# Mutating a nanobody against Helicobacter indole-3-glycerol-phosphate synthase

The target is Helicobacter indole-3-glycerol-phosphate synthase: MMKQNAAQSHITKEQIQNAKVMIHARKSVIDFDTLGRTLAYSPYLSRFEVEAFTRKGDDKPKIAKRFSIQAHFDEVLFLQEASDYAQSKDNDAFLLDLRAQYEKIQSSENGLDTALESISLLRRHSTLPIIHADIFLEPYQILESALFGADNVLIPCAIHSKDSLSDLLHFARKLGFEPCIEVSDKAELKKAIFSGASMLYIPQNALDELLSLVPNTQMIMSDHSSDYGVDIVIIN

The starting nanobody binder, numbered sequentially along its chain: QVQLVESGGGLVQVGGSLRLSCVVSGSVSNILNIGWYRQAPGKRREMVADIFIYGRPIYAGSVKGRFTISRDNAKKTSYLQMNNVKPEDTGVYYCRLLSGGDYWGQGTQVTVSS

This is the structural model for those sequences.
Amino acid sequence: MMKQNAAQSHITKEQIQNAKVMIHARKSVIDFDTLGRTLAYSPYLSRFEVEAFTRKGDDKPKIAKRFSIQAHFDEVLFLQEASDYAQSKDNDAFLLDLRAQYEKIQSSENGLDTALESISLLRRHSTLPIIHADIFLEPYQILESALFGADNVLIPCAIHSKDSLSDLLHFARKLGFEPCIEVSDKAELKKAIFSGASMLYIPQNALDELLSLVPNTQMIMSDHSSDYGVDIVIIN
Amino acid sequence: QVQLVESGGGLVQVGGSLRLSCVVSGSVSNILNIGWYRQAPGKRREMVADIFIYGRPIYAGSVKGRFTISRDNAKKTSYLQMNNVKPEDTGVYYCRLLSGGDYWGQGTQVTVSS
């Protein structure tokens, strides 16, 4: 049976289904091909340079703050909190986590609400890189991430086959991303490496088990700093 | 190549209403989002309202409940309905477009008189 640590990164079947419903609704507004053509004219280039975020020698790890965003988020409060965070020179990136929106599908008179707009709002108000975390199921969402101005994406390994993950990685790289892959156990780590991942997010509860197994060429994000191997620390 | 033409600015009494329009022309396939910013004398330019391709409107706290942004995708136009205006709403209002670039209009003056 699944280990206890896999439950901490668990994405439910209901959340996956809610993501599918929301993606389908957005495709009825703008289809994949039209969205891709719009991207060709986008001014956004990724501000996330992997080498700049790779920890060197005894340097301190870089800092990313997790902002968990609901579909009905308070825009004024969000921008205030983001501005306060960005004023410190010790803070290096945003981790904009949109997965909370899938706990309950929300709608208004004008259709399904989405948290995606938080990406564009933040991009227009801050120079810090934005890592977009989501339930990434298909290339359509990677296109949206790029168009709304994210600088990178965080893809959950657990919900993908090796081939599906490899296809998403390839597509994201064509858009200028170097995707981060969330892994929570040894099987997921193996899948991510063989799919071509170069950047990993390892939750705190899996870090001790997995850290020594990660190839030296990989960049690592985690909720916990280590004397060795962690390049980006996520604070909450 | 892409042009934003603003209209509807002018003088309005406190408590009154005014409607701003922004027409987008030129080589643009889809409007990802379009919004309104304002700048009062001696102050920084601030976001007033924004509306995304998926239809969700976003408002600054100072105008929420009084202003309504809308878009007509067929006409490539955004509207800002300003109701119950206050003296602090005085300023130059700019249309901003994100679609294949980051474009600004030249601005339209709104002056709220008592």
């Amino acid at each position: 049976m699944m280990k206890q640590n896999a439950a901490q990164s668990h994405i439910t079947k209901e959340q996956i289904q809610n993501a599918k419903v929301m993606i389908h609704a957005r495709k009825s507004v703008i289809d994949f091909d039209t969205l891709g053509r719009t991207l060709a004219y986008s001014p956004y280039l990724s501000r996330f340079e992997v080498e700049a975020f790779t920890r060197k020698g005894d340097d301190k790890p870089k800092i990313a703050k997790r902002f968990s965003i609901q579909a009905h988020f308070d825009e004024v409060l969000f921008l205030q909190e983001a501005s306060d965070y960005a004023q410190s020179k010790d803070n290096d990136a945003f981790l904009l986590d949109l997965r909370a929106q899938y706990e309950k599908i929300q709608s208004s008179e004008n259709g399904l609400d989405t948290a995606l707009e938080s990406i564009s709002l933040l991009r227009r108000h801050s120079t810090l890189p934005i890592i977009h975390a989501d339930i990434f199921l298909e290339p359509y969402q990677i296109l949206e991430s790029a168009l709304f101005g994210a600088d990178n994406v965080l893809i959950p390994c657990a919900i993908h086959s090796k081939d599906s993950l490899s296809d998403l990685l390839h597509f994201a790289r064509k858009l200028g991303f170097e995707p981060c892959i969330e892994v929570s156990d040894k099987a997921e780590l193996k899948k991510a490496i063989f799919s071509g991942a170069s950047m990993l997010y390892i939750p705190q509860n899996a870090l001790d088990e997995l850290l020594s197994l990660v190839p030296n060429t990989q960049m690592i994000m985690s909720d916990h700093s280590s004397d060795y191997g962690v390049d980006i620390v996520i604070i909450n | 190549q892409v042009q934003l033409v603003e209209s509807g600015g002018g003088l309005v009494q406190v408590g009154g209403s005014l409607r701003l329009s922004c027409v987008v022309s030129g080589s643009v396939s889809n409007i990802l989002n379009i919004g309104w910013y304002r700048q009062a004398p001696g102050k920084r330019r601030e976001m007033v309202a924004d509306i995304f391709i998926y239809g969700r409107p976003i408002y600054a706290g100072s105008v929420k409940g009084r202003f309504t942004i809308s878009r007509d995708n067929a006409k490539k136009t955004s509207y800002l309905q300003m109701n119950n205006v206050k003296p602090e709403d005085t300023g130059v209002y700019y249309c901003r477009l994100l679609s294949g670039g980051d474009y600004w209009g030249q601005g339209t003056q709104v002056t709220v008189s008592s």

Every structure and outcome here is computed, and none is measured.

## Asn33Glu/Ser99Gln

What do Asn33Glu in the binder's CDR1 loop and Ser99Gln in CDR3 do together?

Result: Predicted affinity rises, and this mutant becomes the running best. Asn33 only grazes target Arg124, whereas Glu33 forms a salt bridge with it. The longer Gln99 reaches target Tyr41. Either gain could be responsible.

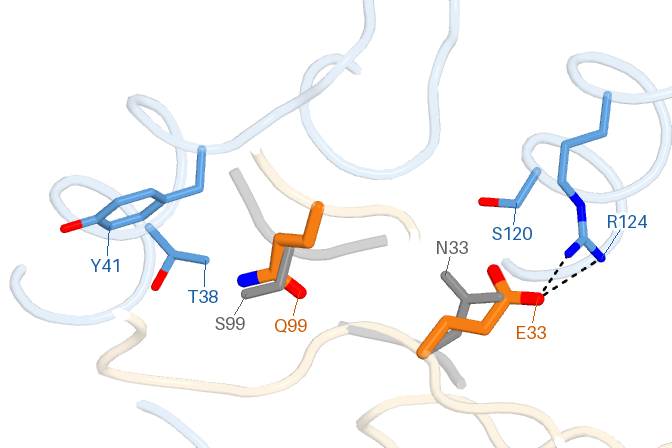
Asn33Glu/Ser99Gln near target Tyr41 and Arg124, with old side chains gray, new ones orange and target residues blue. The close-ups each come from a single predicted structure, whose polar contacts are dashed; the discussion ignores those that don't recur across predictions.

## Tyr54Trp

How does Tyr54Trp, which enlarges an aromatic side chain in CDR2, fare?

Result: It ranks far worse and is dropped. Tryptophan still lies against target Arg26, Val29 and Phe148, but loses tyrosine's hydrogen bonds to target Tyr140 and Glu144. This suggests that the hydroxyl matters.

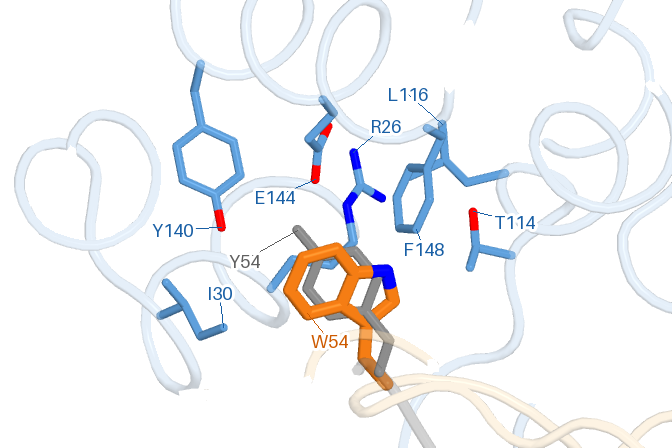
Tyr54Trp among target Arg26, Tyr140, Glu144 and Phe148.

## Gly55Ser

What happens when Gly55Ser adds a small side chain to CDR2?

Result: By the model, binding is far less likely, so glycine stays. Gly55 scarcely meets target Asn110, and the mutant cannot be placed reliably, so contacts offer no explanation. The loop may need a backbone shape that favors glycine.

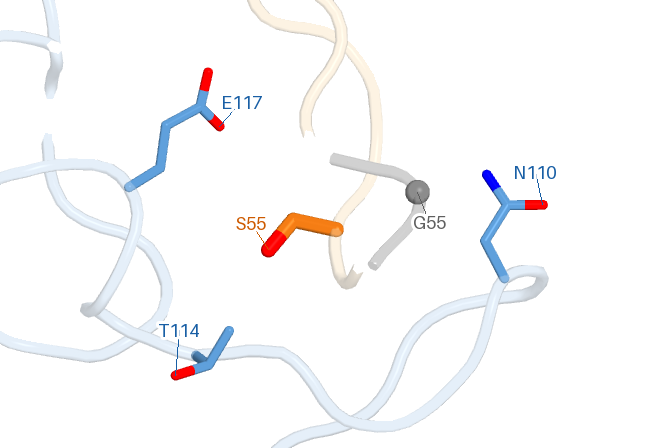
Gly55Ser near target Asn110, Thr114 and Glu117.

## Asn30Ser/Leu98Tyr

What follows from pairing Asn30Ser in CDR1 with Leu98Tyr in CDR3?

Result: The pair is expected to help and is carried forward. Ser30 gives up asparagine's packing on target Ile30 and hydrogen bond to target Thr38. Tyr98 rests on target Pro43, which leucine hardly reaches, so the ring may outweigh those losses, though neither mutation is tested alone.

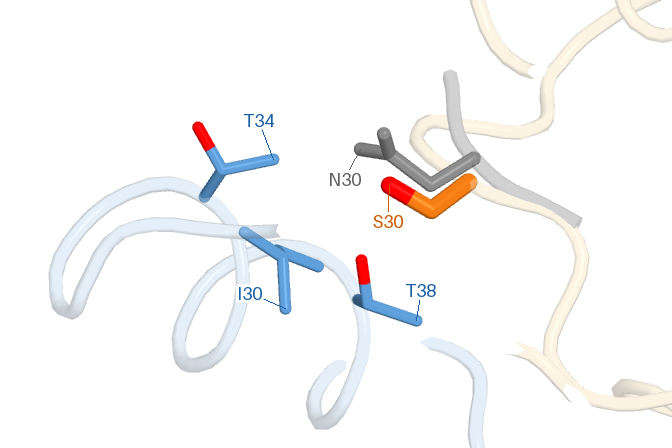
Asn30Ser beside target Ile30, Thr34 and Thr38.

## Ser30Tyr

Does Ser30Tyr, placing a ring at that same CDR1 position, help or hurt?

Result: Predicted affinity falls, and Ser30 remains. Tyrosine packs against target Ile30, where serine makes only glancing contact. The contacts do not explain the decline.

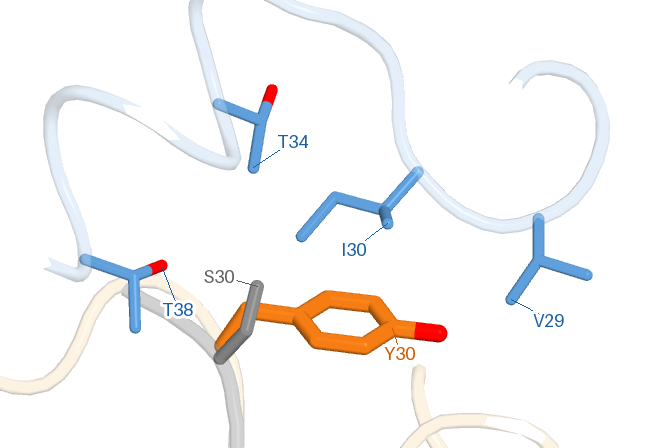
Ser30Tyr with target Val29, Ile30, Thr34 and Thr38.

## Phe52Arg

How does CDR2 take the positive charge of Phe52Arg?

Result: The mutation is predicted to diminish binding greatly and is discarded. Phe52 lies across target Glu117, Ser120 and Leu121. Arginine forms salt bridges with target Glu75 and Glu117 but leaves Ser120 and Leu121, and binder Asp50 loses its bridge to target Arg124. The new charge pairs apparently cannot repay these losses.

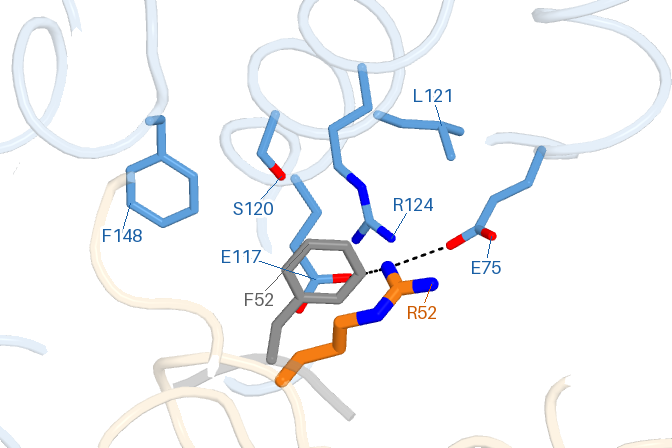
Phe52Arg amid target Glu75, Glu117, Leu121 and Arg124.

## Ser29Ile

What is the effect of Ser29Ile, which makes a CDR1 position hydrophobic?

Result: The mutant ranks better and takes over as the running best. Serine packs only on target Thr38, while isoleucine also reaches Arg37 and Tyr41 on that helix, probably covering their nonpolar surfaces. Hydrogen bonds also appear from the binder's Ser30 backbone to target Thr38 and from binder Glu33 to target Ser120.

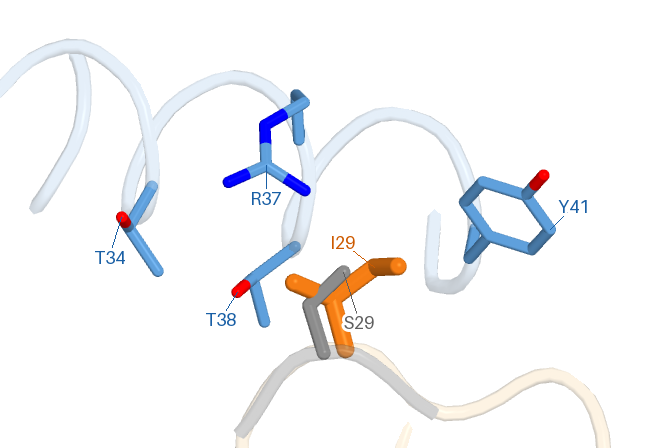
Ser29Ile alongside target Arg37, Thr38 and Tyr41.

## Asp50Tyr/Arg56Leu

What if Asp50Tyr/Arg56Leu removes two charges from CDR2?

Result: Predicted affinity falls sharply, and neither mutation is kept. Tyr50 replaces the salt bridge to target Arg124 with a hydrogen bond and packing. Leu56 still touches target Glu117 but loses arginine's salt bridge to target Glu75 and hydrogen bonds to the backbone of target Ala71 and Phe73. Either loss could be costly.

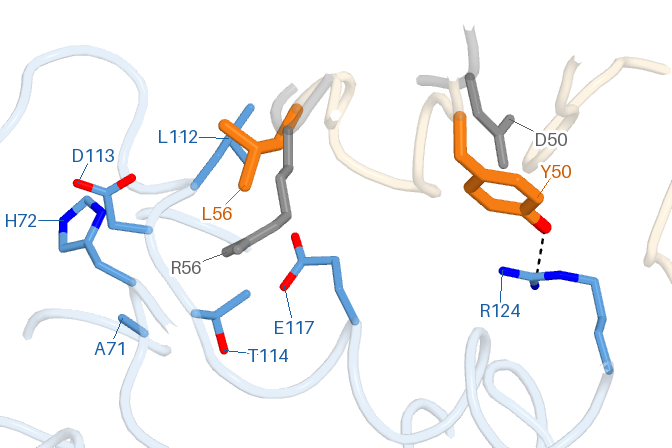
Asp50Tyr/Arg56Leu with target Ala71, Glu117 and Arg124.

## Leu32Gln/Phe52Leu

Where does the combination of Leu32Gln in CDR1 and Phe52Leu in CDR2 rank?

Result: It ranks far worse, leaving the running best unchanged. Beforehand, Leu32 sits against target Leu147 and Phe148, and Phe52 against target Glu117 and Leu121. The mutant has no dependable modelled arrangement, so weakened hydrophobic packing is only a plausible guess.

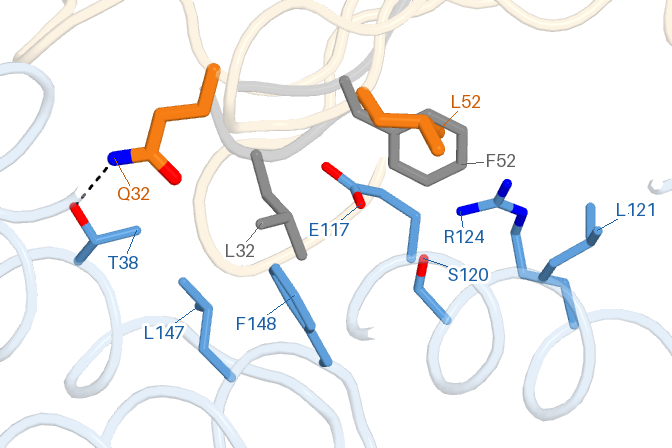
Leu32Gln/Phe52Leu near target Glu117, Leu121, Leu147 and Phe148.

## Asp50Tyr/Tyr54Trp

How do two larger CDR2 side chains, Asp50Tyr/Tyr54Trp, behave together?

Result: They are expected to hurt and are set aside. Tyr50 again gives up the salt bridge to target Arg124. Trp54 reaches target Leu116 and bonds to the backbone of target Arg26, but forfeits the hydrogen bonds to target Tyr140 and Glu144. The drop is smaller than for Tyr54Trp alone, but the running best has changed, so this need not mean compensation.

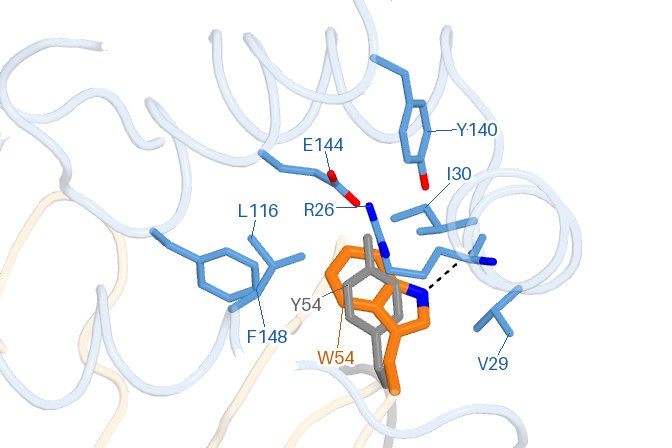
Tyr54Trp surrounded by target Arg26, Leu116, Tyr140 and Glu144.

## Pro57Thr

What comes of Pro57Thr, which removes a backbone constraint in CDR2?

Result: It is predicted to boost binding and joins the running best. Proline just brushes target Glu75, and threonine makes no lasting contact. Its neighbors gain instead: Ile53 meets target Val29, Tyr54 meets target Thr114, and Arg56 forms a salt bridge with target Glu117 while losing its hydrogen bond to target Phe73. A freer backbone may let the loop settle.

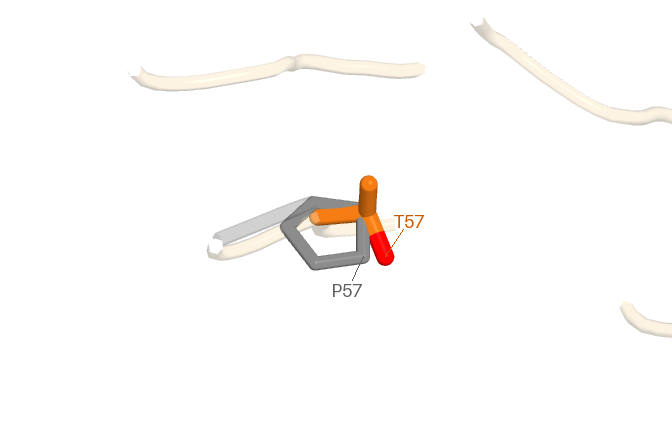
Pro57Thr, with no target residue near enough to draw.

## Ile58Thr

Does it matter if Ile58Thr makes the adjacent CDR2 position polar?

Result: The model makes binding much less likely, so Ile58 is retained. Threonine gains a hydrogen bond to target Glu75, but both it and binder Phe52 lose contact with target Leu121. Binder Glu33 and Asp50 also end up near target Glu117. Lost nonpolar packing and charge repulsion may both contribute.

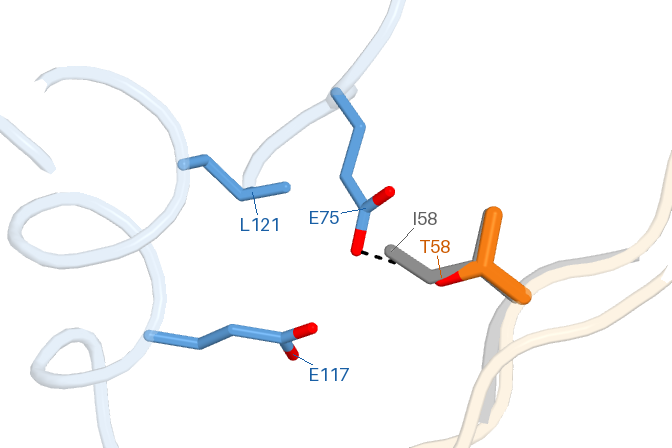
Ile58Thr beside target Glu75, Glu117 and Leu121.

## Tyr54Thr

What happens when Tyr54Thr keeps a hydroxyl in CDR2 but removes the ring?

Result: Predicted affinity falls steeply, and tyrosine stays. Threonine hydrogen-bonds to target Glu117 instead of Tyr140 and Glu144, and loses the packing on target Arg26, Val29, Ile30, Thr114 and Phe148. It seems too short to fill this site.

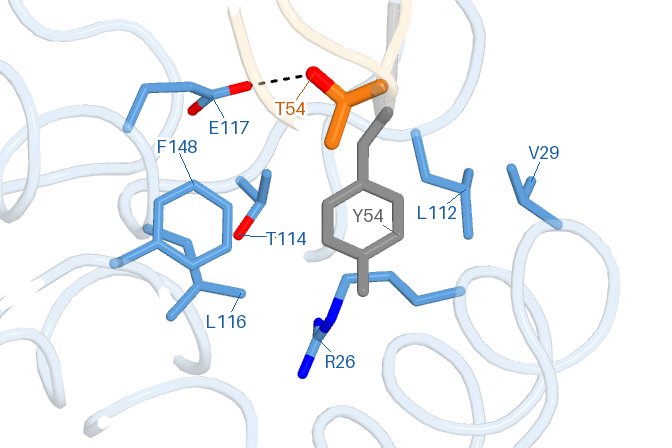
Tyr54Thr near target Arg26, Val29, Glu117 and Phe148.

## Tyr54Arg

How does the long, charged side chain of Tyr54Arg compare there?

Result: This mutant ranks far worse and is not adopted. Arginine could in principle pair with target Glu144, as tyrosine's hydroxyl does, but no trustworthy placement emerges. Loss of the ring's packing is a possible cause.

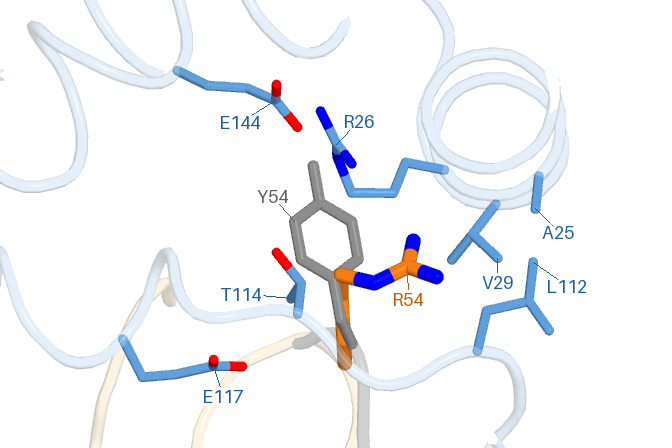
Tyr54Arg with target Arg26, Glu117 and Glu144.

## Phe52Asn/Tyr98Ser

What do the small polar side chains of Phe52Asn/Tyr98Ser do in CDR2 and CDR3?

Result: They are expected to hurt badly, and both rings are retained. Asn52 leaves target Leu121 and hardly reaches target Glu117. In the running best, Tyr98 lies against target Tyr44, Arg123 and Arg124 and bonds to the Arg123 backbone, while serine offers only a hydrogen bond to Arg124. Binder Asp50 also loses its salt bridge. The cost cannot be assigned to either mutation.

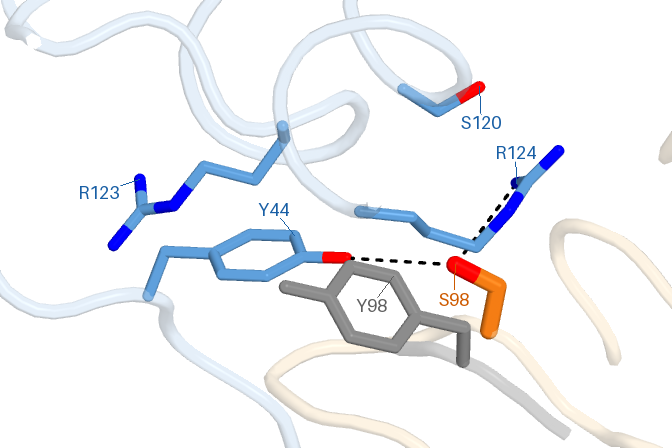
Tyr98Ser beside target Tyr44, Arg123 and Arg124.

## Tyr54Leu/Tyr98Ser

How does the binder respond to Tyr54Leu in CDR2 with Tyr98Ser in CDR3?

Result: Binding is predicted to diminish greatly, so the running best stands. Leu54 holds on to target Arg26 and Val29 but cannot hydrogen-bond to target Tyr140 or Glu144. Ser98 merely skims target Tyr44 and Arg124, and binder Gly100 loses its backbone bond to that Tyr44. Losses in both loops may contribute.

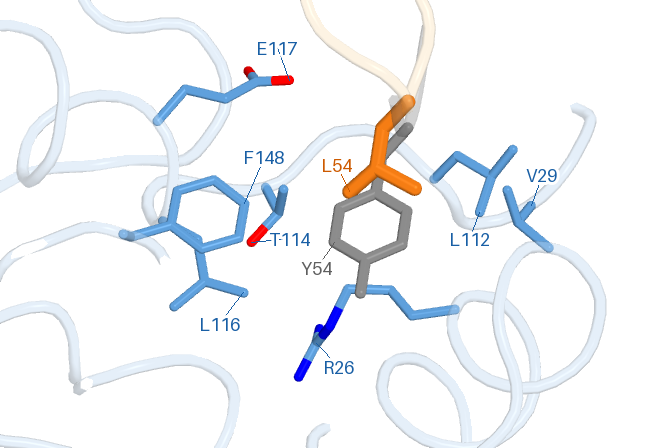
Tyr54Leu among target Arg26, Val29 and Phe148.

## Asn33Glu/Ser99Gln/Asn30Ser/Leu98Tyr/Ser29Ile/Pro57Thr

The overall best design carries these mutations, ranks far better than the start and has a confidently predicted interface.

Its sequence: QVQLVESGGGLVQVGGSLRLSCVVSGSVISILEIGWYRQAPGKRREMVADIFIYGRTIYAGSVKGRFTISRDNAKKTSYLQMNNVKPEDTGVYYCRLYQGGDYWGQGTQVTVSS

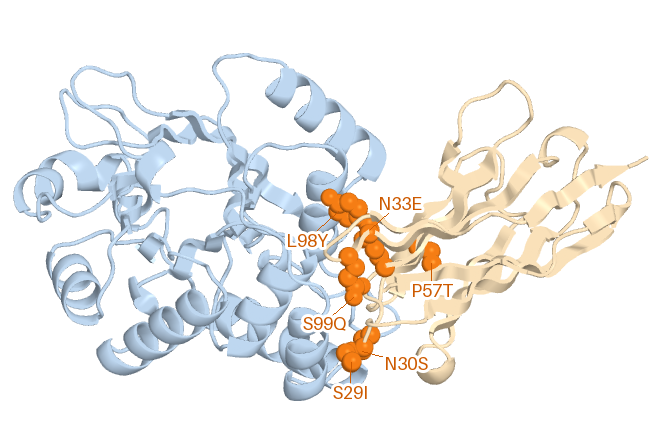
The whole final complex, with the target pale blue, the binder pale orange and the mutated side chains as orange spheres.

## What this target wants

The predictions favor an interface centered on the binder's CDR2. Position 54 wants tyrosine, whose ring packs among target Arg26, Val29, Ile30 and Phe148 while its hydroxyl reaches target Tyr140 and Glu144. Aromatic Phe52 and hydrophobic Ile58 cover target Leu121. Glycine is preferred to serine at 55 and threonine to proline at 57, probably for loop shape.

The favored charges complement the target's: binder Glu33 and Asp50 face target Arg124, and binder Arg56 faces target Glu75 and Glu117. Around them, binder Ile29 and Leu32 supply hydrophobic packing, and Tyr98 adds a broad ring. Of these positions, only 29 is tested alone.

The predictions argue against replacing binder Tyr54, making positions 52 or 58 polar, or putting tyrosine at 30. In these models, a new hydrogen bond or salt bridge at 52, 54 or 58 does not make up for the contacts it displaces.